# Side-chain replacements in a minibinder against a uL30-like domain protein

The target was the large ribosomal subunit protein uL30-like ferredoxin-like fold domain-containing protein from Boreoeutheria.

Target sequence: MSPERLSQSVPDKHSLAFVIRMEKIEGVSLLVKSTIMKLGLKKLFSGVFVKVTPQSMRMLRTVEPYVTCGFPNLKSVRELILKRGQAKINNKTVPLTDNTVIEEHLGQFGVICLEDLIHEIAFPGKHFQQISSFLCPFHLSVARHATKNRVGFLKGMGSPGCRGDRINQLIRQLN

Starting sequence of the 79-residue minibinder: SEEEADMALLLEIFITIWEGLEFLPIEAGDRAYAEFVRLMQVADKIKDPKERMEYLRKVLEIAKAAKAEWKRKKAEAEQ

In silico complex, binder last:
């Protein structure tokens, strides 16, 4: 028996989603535009963590043609935060290099270091909104693949919509 | 600019509805959200920015009233 295959089915089977904006939003409805902005996806290829709830799923259904989403594993969460993680402090972006800064802003939620932050994102709890709002949206890169045919690269990466666990492949390619 | 003011008002409406839906069961929440989608679709059809802003302010008041009512009903049901 392989406990690792079973452990990817945490008791709240899909409690965390990662959402990447894949399409331009020029000329879209006011609801779609406001939803994209509420999610923090101001730039193309921005990514955000979202706790899976009935409400967040409504949000994702509303913007479905313009985003791709999926269920990141712990490895993907850790790699995103370690490589591209930035904090939003006083409307400025600050790299996540100092655990003292993390404790200052998130210590009230029991998050005192970067690994605590990674854990609270990967396993969303009751303080997820406050903890995740400390992170800036992730700005992912297509530069290593977009030398000659960016449109072809995007088609090969998948269309908008939910791709379940396959989001981890996309994260690895864009991170 | 008018687009910036519209976006700020739209975000306030969305946040108000979002917070209000927390007080509803899932199916009632889906129906309430569908109704607000219809209200927002009317705004998409309003060409005059001033008229659209006035309409959106009314939608905000509707959203605030709905949130307050849903919060009150949930509190009563829990007593």
């Amino acid at each position: 028996m392989s406990p690792e295959r079973l452990s990817q089915s945490v008791p709240d089977k899909h409690s965390l989603a990662f959402v990447i904006r894949m399409e331009k939003i020029e000329g879209v409805s006011l609801l779609v535009k406001s939803t994209i902005m509420k999610l923090g996806l101001k730039k193309l290829f921005s990514g955000v963590f979202v706790k899976v709830t009935p409400q967040s799923m409504r949000m994702l259904r509303t913007v479905e043609p313009y985003v791709t989403c999926g269920f990141p594993n712990l490895k993907s969460v850790r790699e995103l935060i370690l490589k591209r993680g930035q904090a939003k402090i006083n409307n400025k972006t600050v790299p996540l290099t100092d655990n003292t800064v993390i404790e200052e802003h998130l210590g009230q939620f029991g998050v005192i270091c970067l690994e605590d932050l990674i854990h609270e994102i990967a396993f969303p709890g009751k303080h997820f909104q406050q903890i995740s709002s400390f992170l800036c949206p992730f700005h992912l890169s297509v530069a290593r693949h977009a030398t000659k045919n960016r449109v072809g690269f995007l088609k090969g990466m998948g269309s908008p919509g939910c791709r379940g666990d396959r989001i981890n492949q996309l994260i690895r390619q864009l991170n | 600019s008018e687009e910036e003011a519209d976006m700020a008002l739209l975000l306030e409406i969305f946040i108000t509805i979002w917070e209000g839906l927390e007080f509803l069961p899932i199916e009632a929440g889906d129906r309430a959200y569908a109704e607000f989608v219809r209200l927002m679709q009317v705004a998409d059809k309003i060409k005059d920015p001033k008229e659209r802003m006035e309409y959106l302010r009314k939608v905000l008041e509707i959203a605030k009233a709905a949130k307050a009512e849903w919060k009150r009903k949930k509190a009563e049901a829990e007593q």

Every structure and binding outcome described here was computed, and none was measured by experiment.

## Binder Glu22 and the second helix

The first candidate carried Glu22→Ala, in the binder's first helix. The predicted outcome was a large loss of affinity relative to the starting design, which served as the template, meaning the best design so far. Glu22 had packed against target Gln55, whereas the alanine variant could not be placed on the target with confidence. A methyl group may have been too short to maintain that contact.

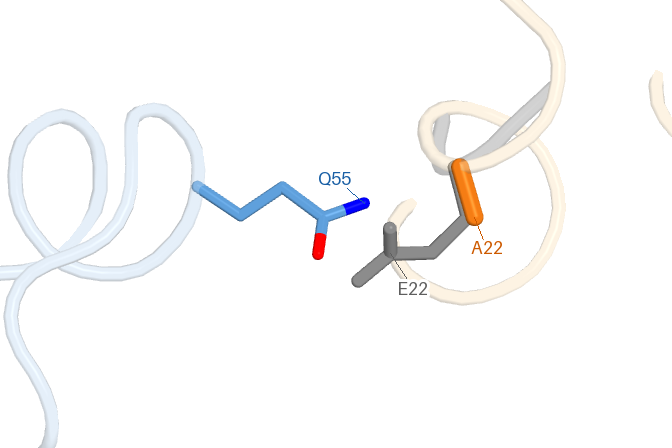
Glu22→Ala overlaid on the template's pose beside target Gln55, with the old side chain in gray, the new one in orange and target residues in blue. Throughout, dashed lines are the polar contacts of just the one model drawn; only those that persist from model to model count as bonds in the text.

The binder was next changed by Glu22→Ser, and severe impairment of predicted binding followed. Again no reliable binding mode emerged. Serine is polar but has neither the reach nor the charge of glutamate, so polarity alone appeared insufficient opposite target Gln55.

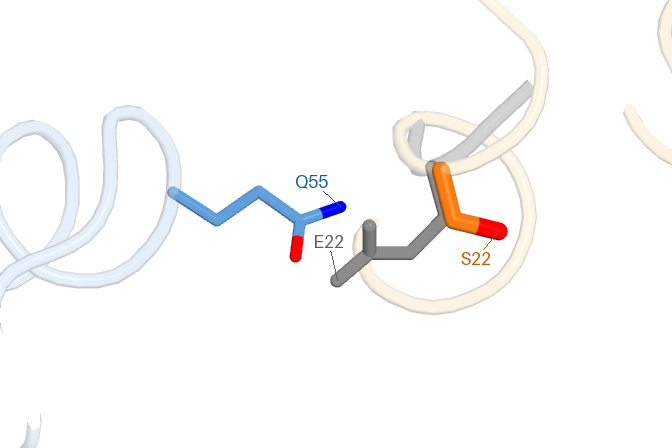
Glu22→Ser superimposed on the template's pose, with target Gln55.

Predicted affinity after Met40→Glu, in the binder's second helix, stood far below that of the template. Met40 had only grazed target Leu31, yet its replacement left the arrangement of the complex uncertain. A carboxylate is costly to strip of water, and a neighboring leucine would probably offer nothing in compensation.

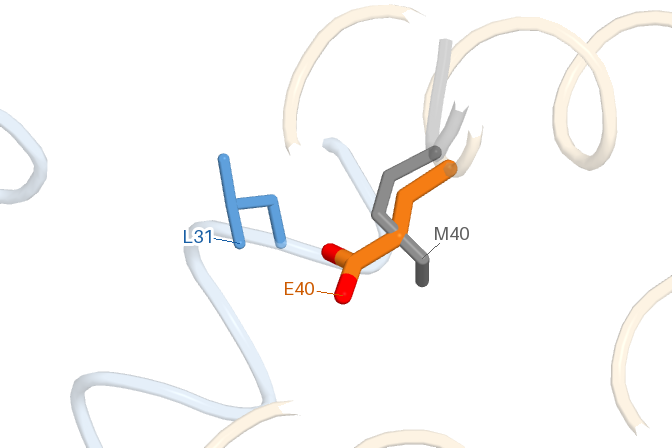
Met40→Glu near target Leu31, shown in the template's pose.

When Gly29→Trp, also in the second helix, was compared with the template, the predicted advantage lay heavily with the template. Gly29 had made marginal contact with target Arg58, and the variant had no dependable placement. Glycine lets neighboring structure approach closely, and there may have been no room for an indole ring.

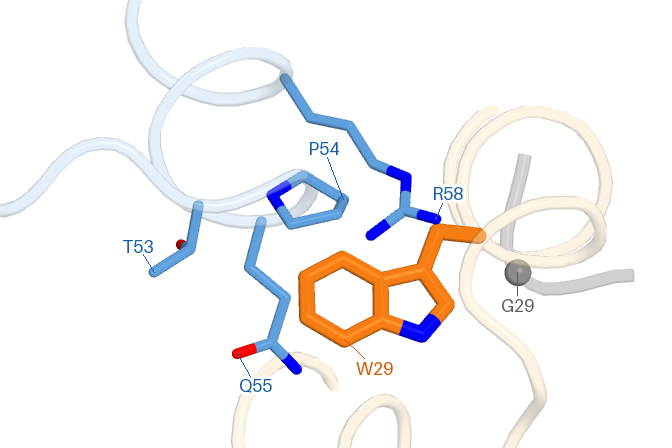
Gly29→Trp laid onto the template's pose, with target Thr53, Pro54, Gln55 and Arg58.

The binder was then modified through Met40→Ile, and its computed affinity fell steeply. The light contact with target Leu31 gave way to a poorly defined complex. Because isoleucine is also hydrophobic, charge could not account for both results at this position. Methionine's flexible, unbranched shape may have mattered, although so slight a contact did not explain the size of the losses.

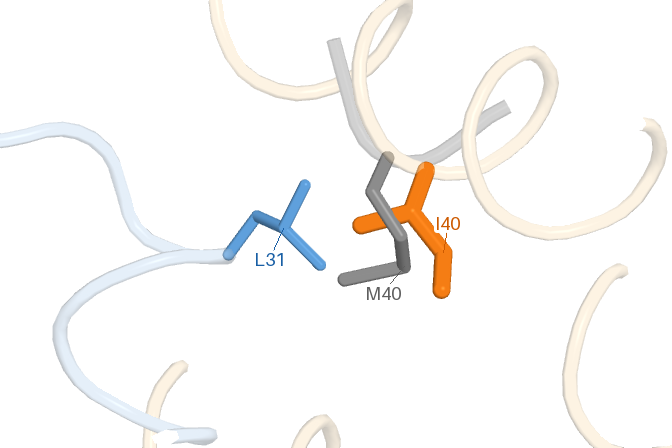
Met40→Ile beside target Leu31.

Another candidate carried Glu22→Tyr in the first helix. The predicted outcome was a large loss of affinity. No credible bound arrangement was found to replace the one in which glutamate rested on target Gln55. As a large side chain fared as poorly as the small ones, the position seemed to depend on glutamate's particular shape or charge more than on size alone.

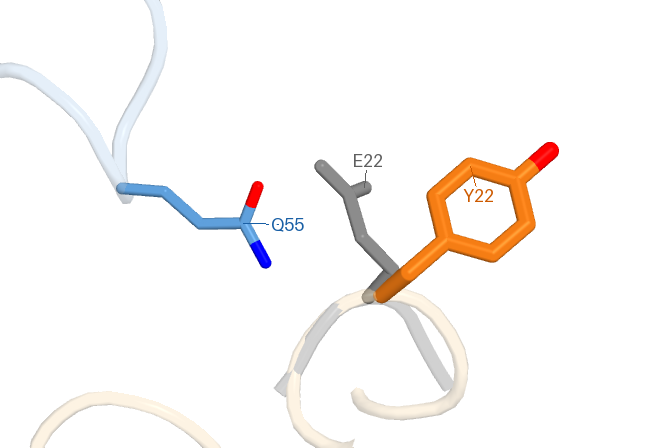
Glu22→Tyr overlaid on the template's pose next to target Gln55.

The second helix was changed by Tyr33→Thr, and what followed was a strong impairment of modelled binding. Tyr33 had lain against target Arg58 and formed a hydrogen bond with target Thr62, while the variant's placement was unresolved. Threonine retains a hydroxyl but holds it close to the backbone, probably too far from the partner, and it has no ring to support the arginine.

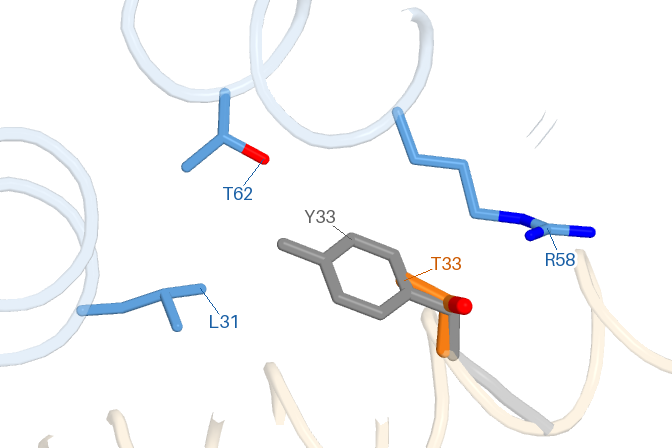
Tyr33→Thr in the template's pose, with target Leu31, Arg58 and Thr62.

Expected affinity after Asp30→Ser, one turn earlier in that helix, stood below that of the template, a clear loss though smaller than the preceding ones. Asp30 had formed salt bridges with target Arg58 and Arg61. The serine variant lacked a trustworthy binding mode, consistent with a need for negative charge opposite this basic patch.

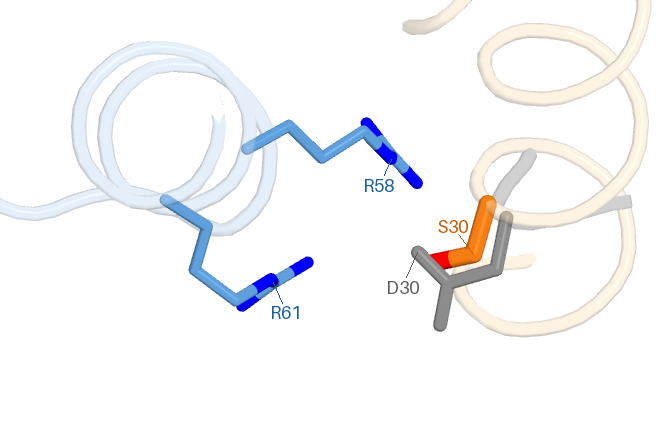
Asp30→Ser superimposed on the template's pose, with target Arg58 and Arg61.

Asp44→Tyr, toward the end of the second helix, was set against the template, and the prediction favored the template by a wide margin. Asp44 had packed against target Ser29 and Leu30 and hydrogen-bonded to the Leu30 backbone. Aspartate is well suited to accepting a bond from an exposed amide where a loop enters a helix. The bulky tyrosine, which yielded no convincing complex, presumably could not reproduce that geometry. The starting design remained the template.

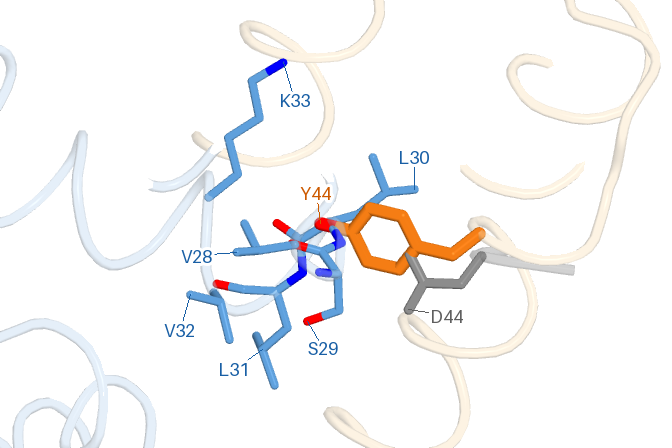
Asp44→Tyr laid onto the template's pose, with target residues Val28 through Lys33.

## The binder's first helix and Tyr33

The first helix was modified through Phe14→Leu, and predicted affinity rose sharply. Phe14 had contacted target Leu31, Thr35, Lys38 and Met59. Leu14 instead rested on target Ser34, while binder Trp18 gained packing against target Arg58. The smaller aliphatic side chain may have let the helix settle more comfortably than the rigid ring had, suggesting that broad contact need not mean a good fit. This candidate became the template.

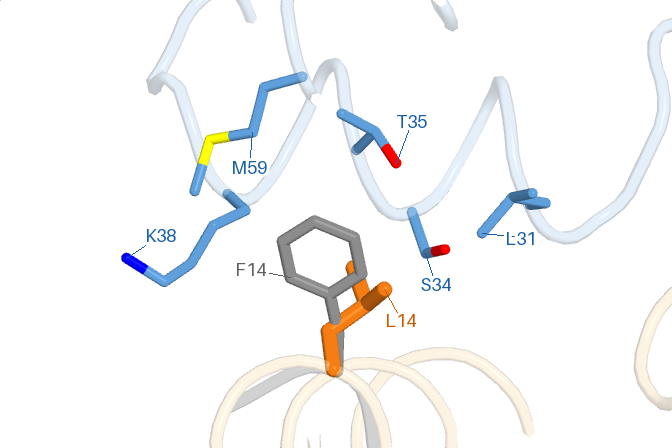
Phe14→Leu among target Leu31, Ser34, Thr35, Lys38 and Met59.

Tyr33→Thr was then examined in the second helix of the Leu14 template. The predicted outcome was a large loss of affinity. Tyrosine had still supplied packing on target Arg58 and the hydrogen bond to target Thr62, and without it the binder again had no assured position. The gain at position 14 evidently did not make the tyrosine dispensable.

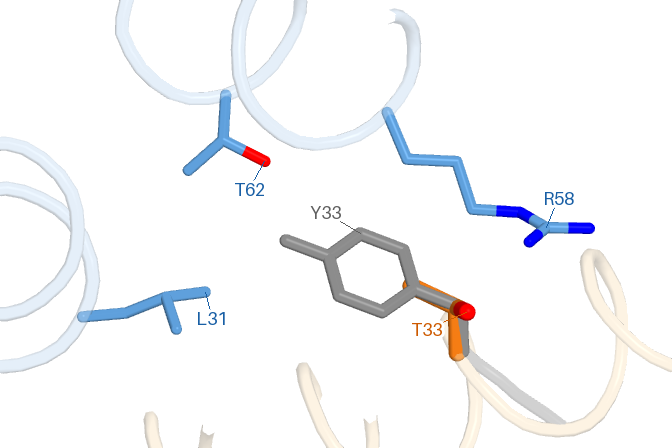
Tyr33→Thr overlaid on the Leu14 template's pose, with target Leu31, Arg58 and Thr62.

The first helix was changed by Glu22→Val, and computed binding was greatly impaired. In this template, Glu22 both packed against target Gln55 and formed a hydrogen bond with it. Valine's side chain cannot make such a bond, and its β-branching is unfavorable in helices. Either property may have contributed to the lack of a well-defined complex.

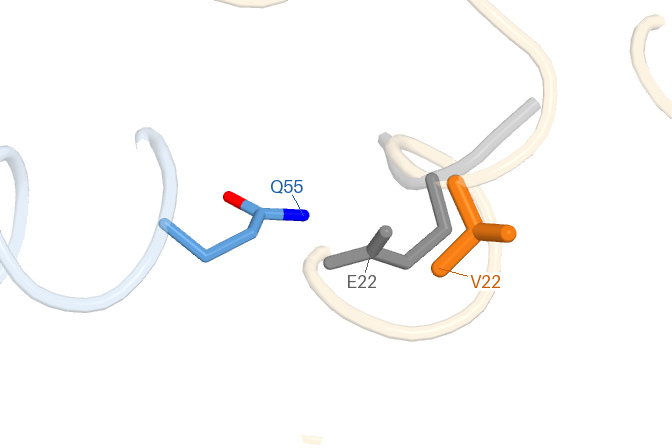
Glu22→Val beside target Gln55, shown in the template's pose.

Modelled affinity after Glu22→Ile stood far below that of the template. Isoleucine offered target Gln55 more nonpolar surface than valine, but the binding mode stayed uncertain. With small, aromatic and branched replacements all disfavored, the simplest inference was that this site suited a long, flexible, acidic side chain.

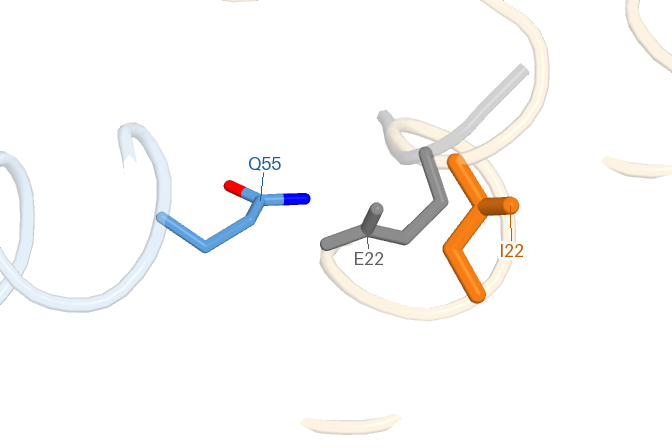
Glu22→Ile superimposed on the template's pose, with target Gln55.

Between Trp18→Leu, in the first helix, and the template, the predicted advantage went clearly to the variant. Trp18 had packed against target Gln55, Arg58 and Met59, with a backbone hydrogen bond to Gln55. Leu18 kept the packing on Gln55 and Met59, and binder Leu21 now met target Arg58. Binder Leu14 lost its contact with target Ser34, and binder Glu22 lost its hydrogen bond to target Gln55, so that bond alone was unlikely to explain the preference for glutamate. A better fit of the compact leucine may have outweighed these losses. The candidate, carrying Leu14 and Leu18, became the template.

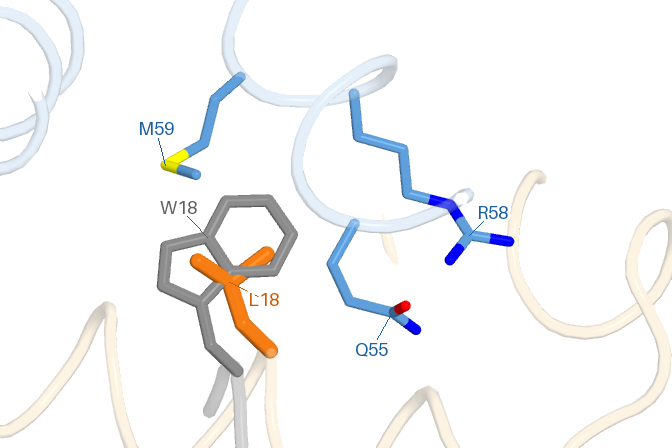
Trp18→Leu with target Gln55, Arg58 and Met59.

The same position was modified through Leu18→Asn, and expected affinity fell a long way. Asn18 still touched target Gln55 but no longer met target Met59. Elsewhere, binder Phe36 lost its packing on target Leu31, and binder Glu3 gained a salt bridge to target Lys33, which did not make up the difference. Asparagine is close to leucine in size, so the result pointed to a need for nonpolar contact with the methionine, as both tryptophan and leucine had provided. Leu18 was retained.

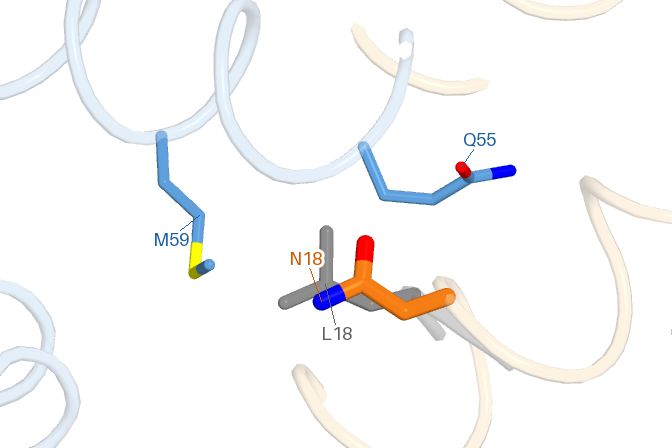
Leu18→Asn with target Gln55 and Met59.

## Along the binder's second helix

The next candidate carried Gln41→Glu in the second helix. The predicted outcome was essentially no change in affinity. Neither side chain made a persistent contact with the target, which probably explained why the added charge was tolerated here but not at neighboring position 40. The template kept Gln41.

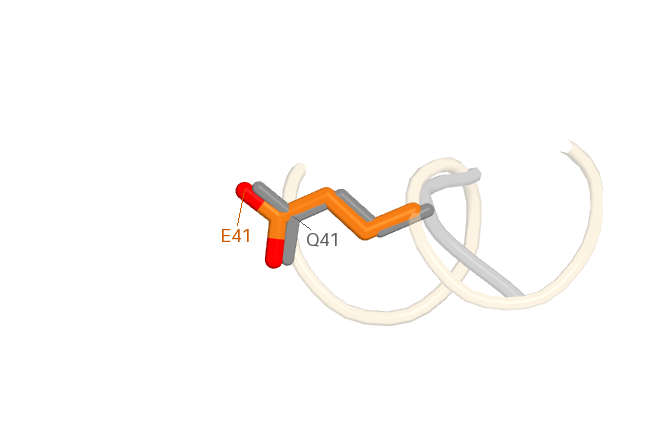
Gln41→Glu, with no target residue near enough to be drawn.

The binder was changed by Ile26→Phe, early in the second helix, with no appreciable net effect on predicted binding. Both residues packed against target Pro54 and made a backbone hydrogen bond to target Arg58, while binder Leu21 shifted from target Arg58 to Gln55. Either hydrophobic side chain seemed able to cover the proline without disturbing that bond. Ile26 stayed in the template.

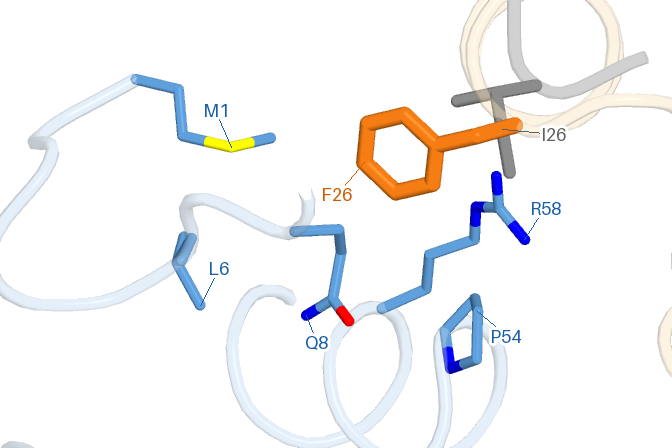
Ile26→Phe with target Met1, Leu6, Gln8, Pro54 and Arg58.

Computed affinity after Asp30→Ala, in the same helix, stood far below that of the template. Here Asp30 had been paired with target Arg58, and the alanine variant could not be reliably positioned. Like serine in the earlier template, alanine removed the carboxylate, supporting the inference that the salt bridge helped to orient the binder. The replacement was not kept.

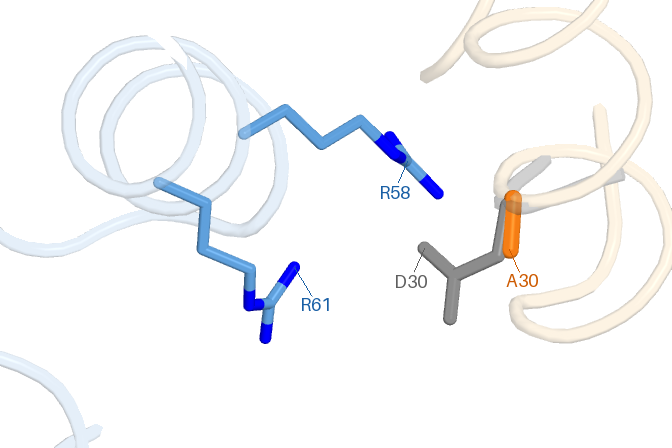
Asp30→Ala laid onto the template's pose, with target Arg58 and Arg61.

## The interface as a whole

The best design in the series combined Phe14→Leu and Trp18→Leu. Its predicted binding was far better than that of the starting design, and its interface was modelled with confidence.

Final sequence: SEEEADMALLLEILITILEGLEFLPIEAGDRAYAEFVRLMQVADKIKDPKERMEYLRKVLEIAKAAKAEWKRKKAEAEQ

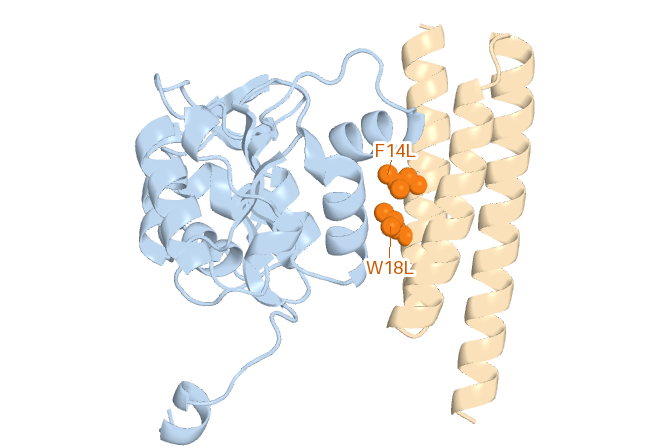
The whole final complex, with the target in pale blue, the binder in pale orange and the side chains that differ from the start as orange spheres.

The predictions favored medium-sized aliphatic side chains at two positions of the binder's first helix: Leu14, which in the final complex lay against target Thr35 and Lys38, and Leu18, against target Gln55 and Met59. Binder Met7, Leu10, Leu11, Ile15 and Leu21 extended this nonpolar face, although none was varied. On the second helix, binder Phe36, Val37 and Met40 gathered around target Leu31, and binder position 26 accepted either isoleucine or phenylalanine over target Pro54.

Around this packing, the predictions favored specific polar residues on the binder: Glu22 beside target Gln55, Asp30 paired with target Arg58, Tyr33 spanning target Arg58 and Thr62, and Asp44 at the backbone of target Leu30. Binder position 41 tolerated glutamine or glutamate.

Within the binder, the predictions argued against the original aromatic rings at positions 14 and 18, a polar asparagine at 18, bulky rings at 29 and 44, and glutamate or isoleucine at 40. They also disfavored shortening Tyr33 to threonine and every tested removal of the carboxylate at position 22 or 30.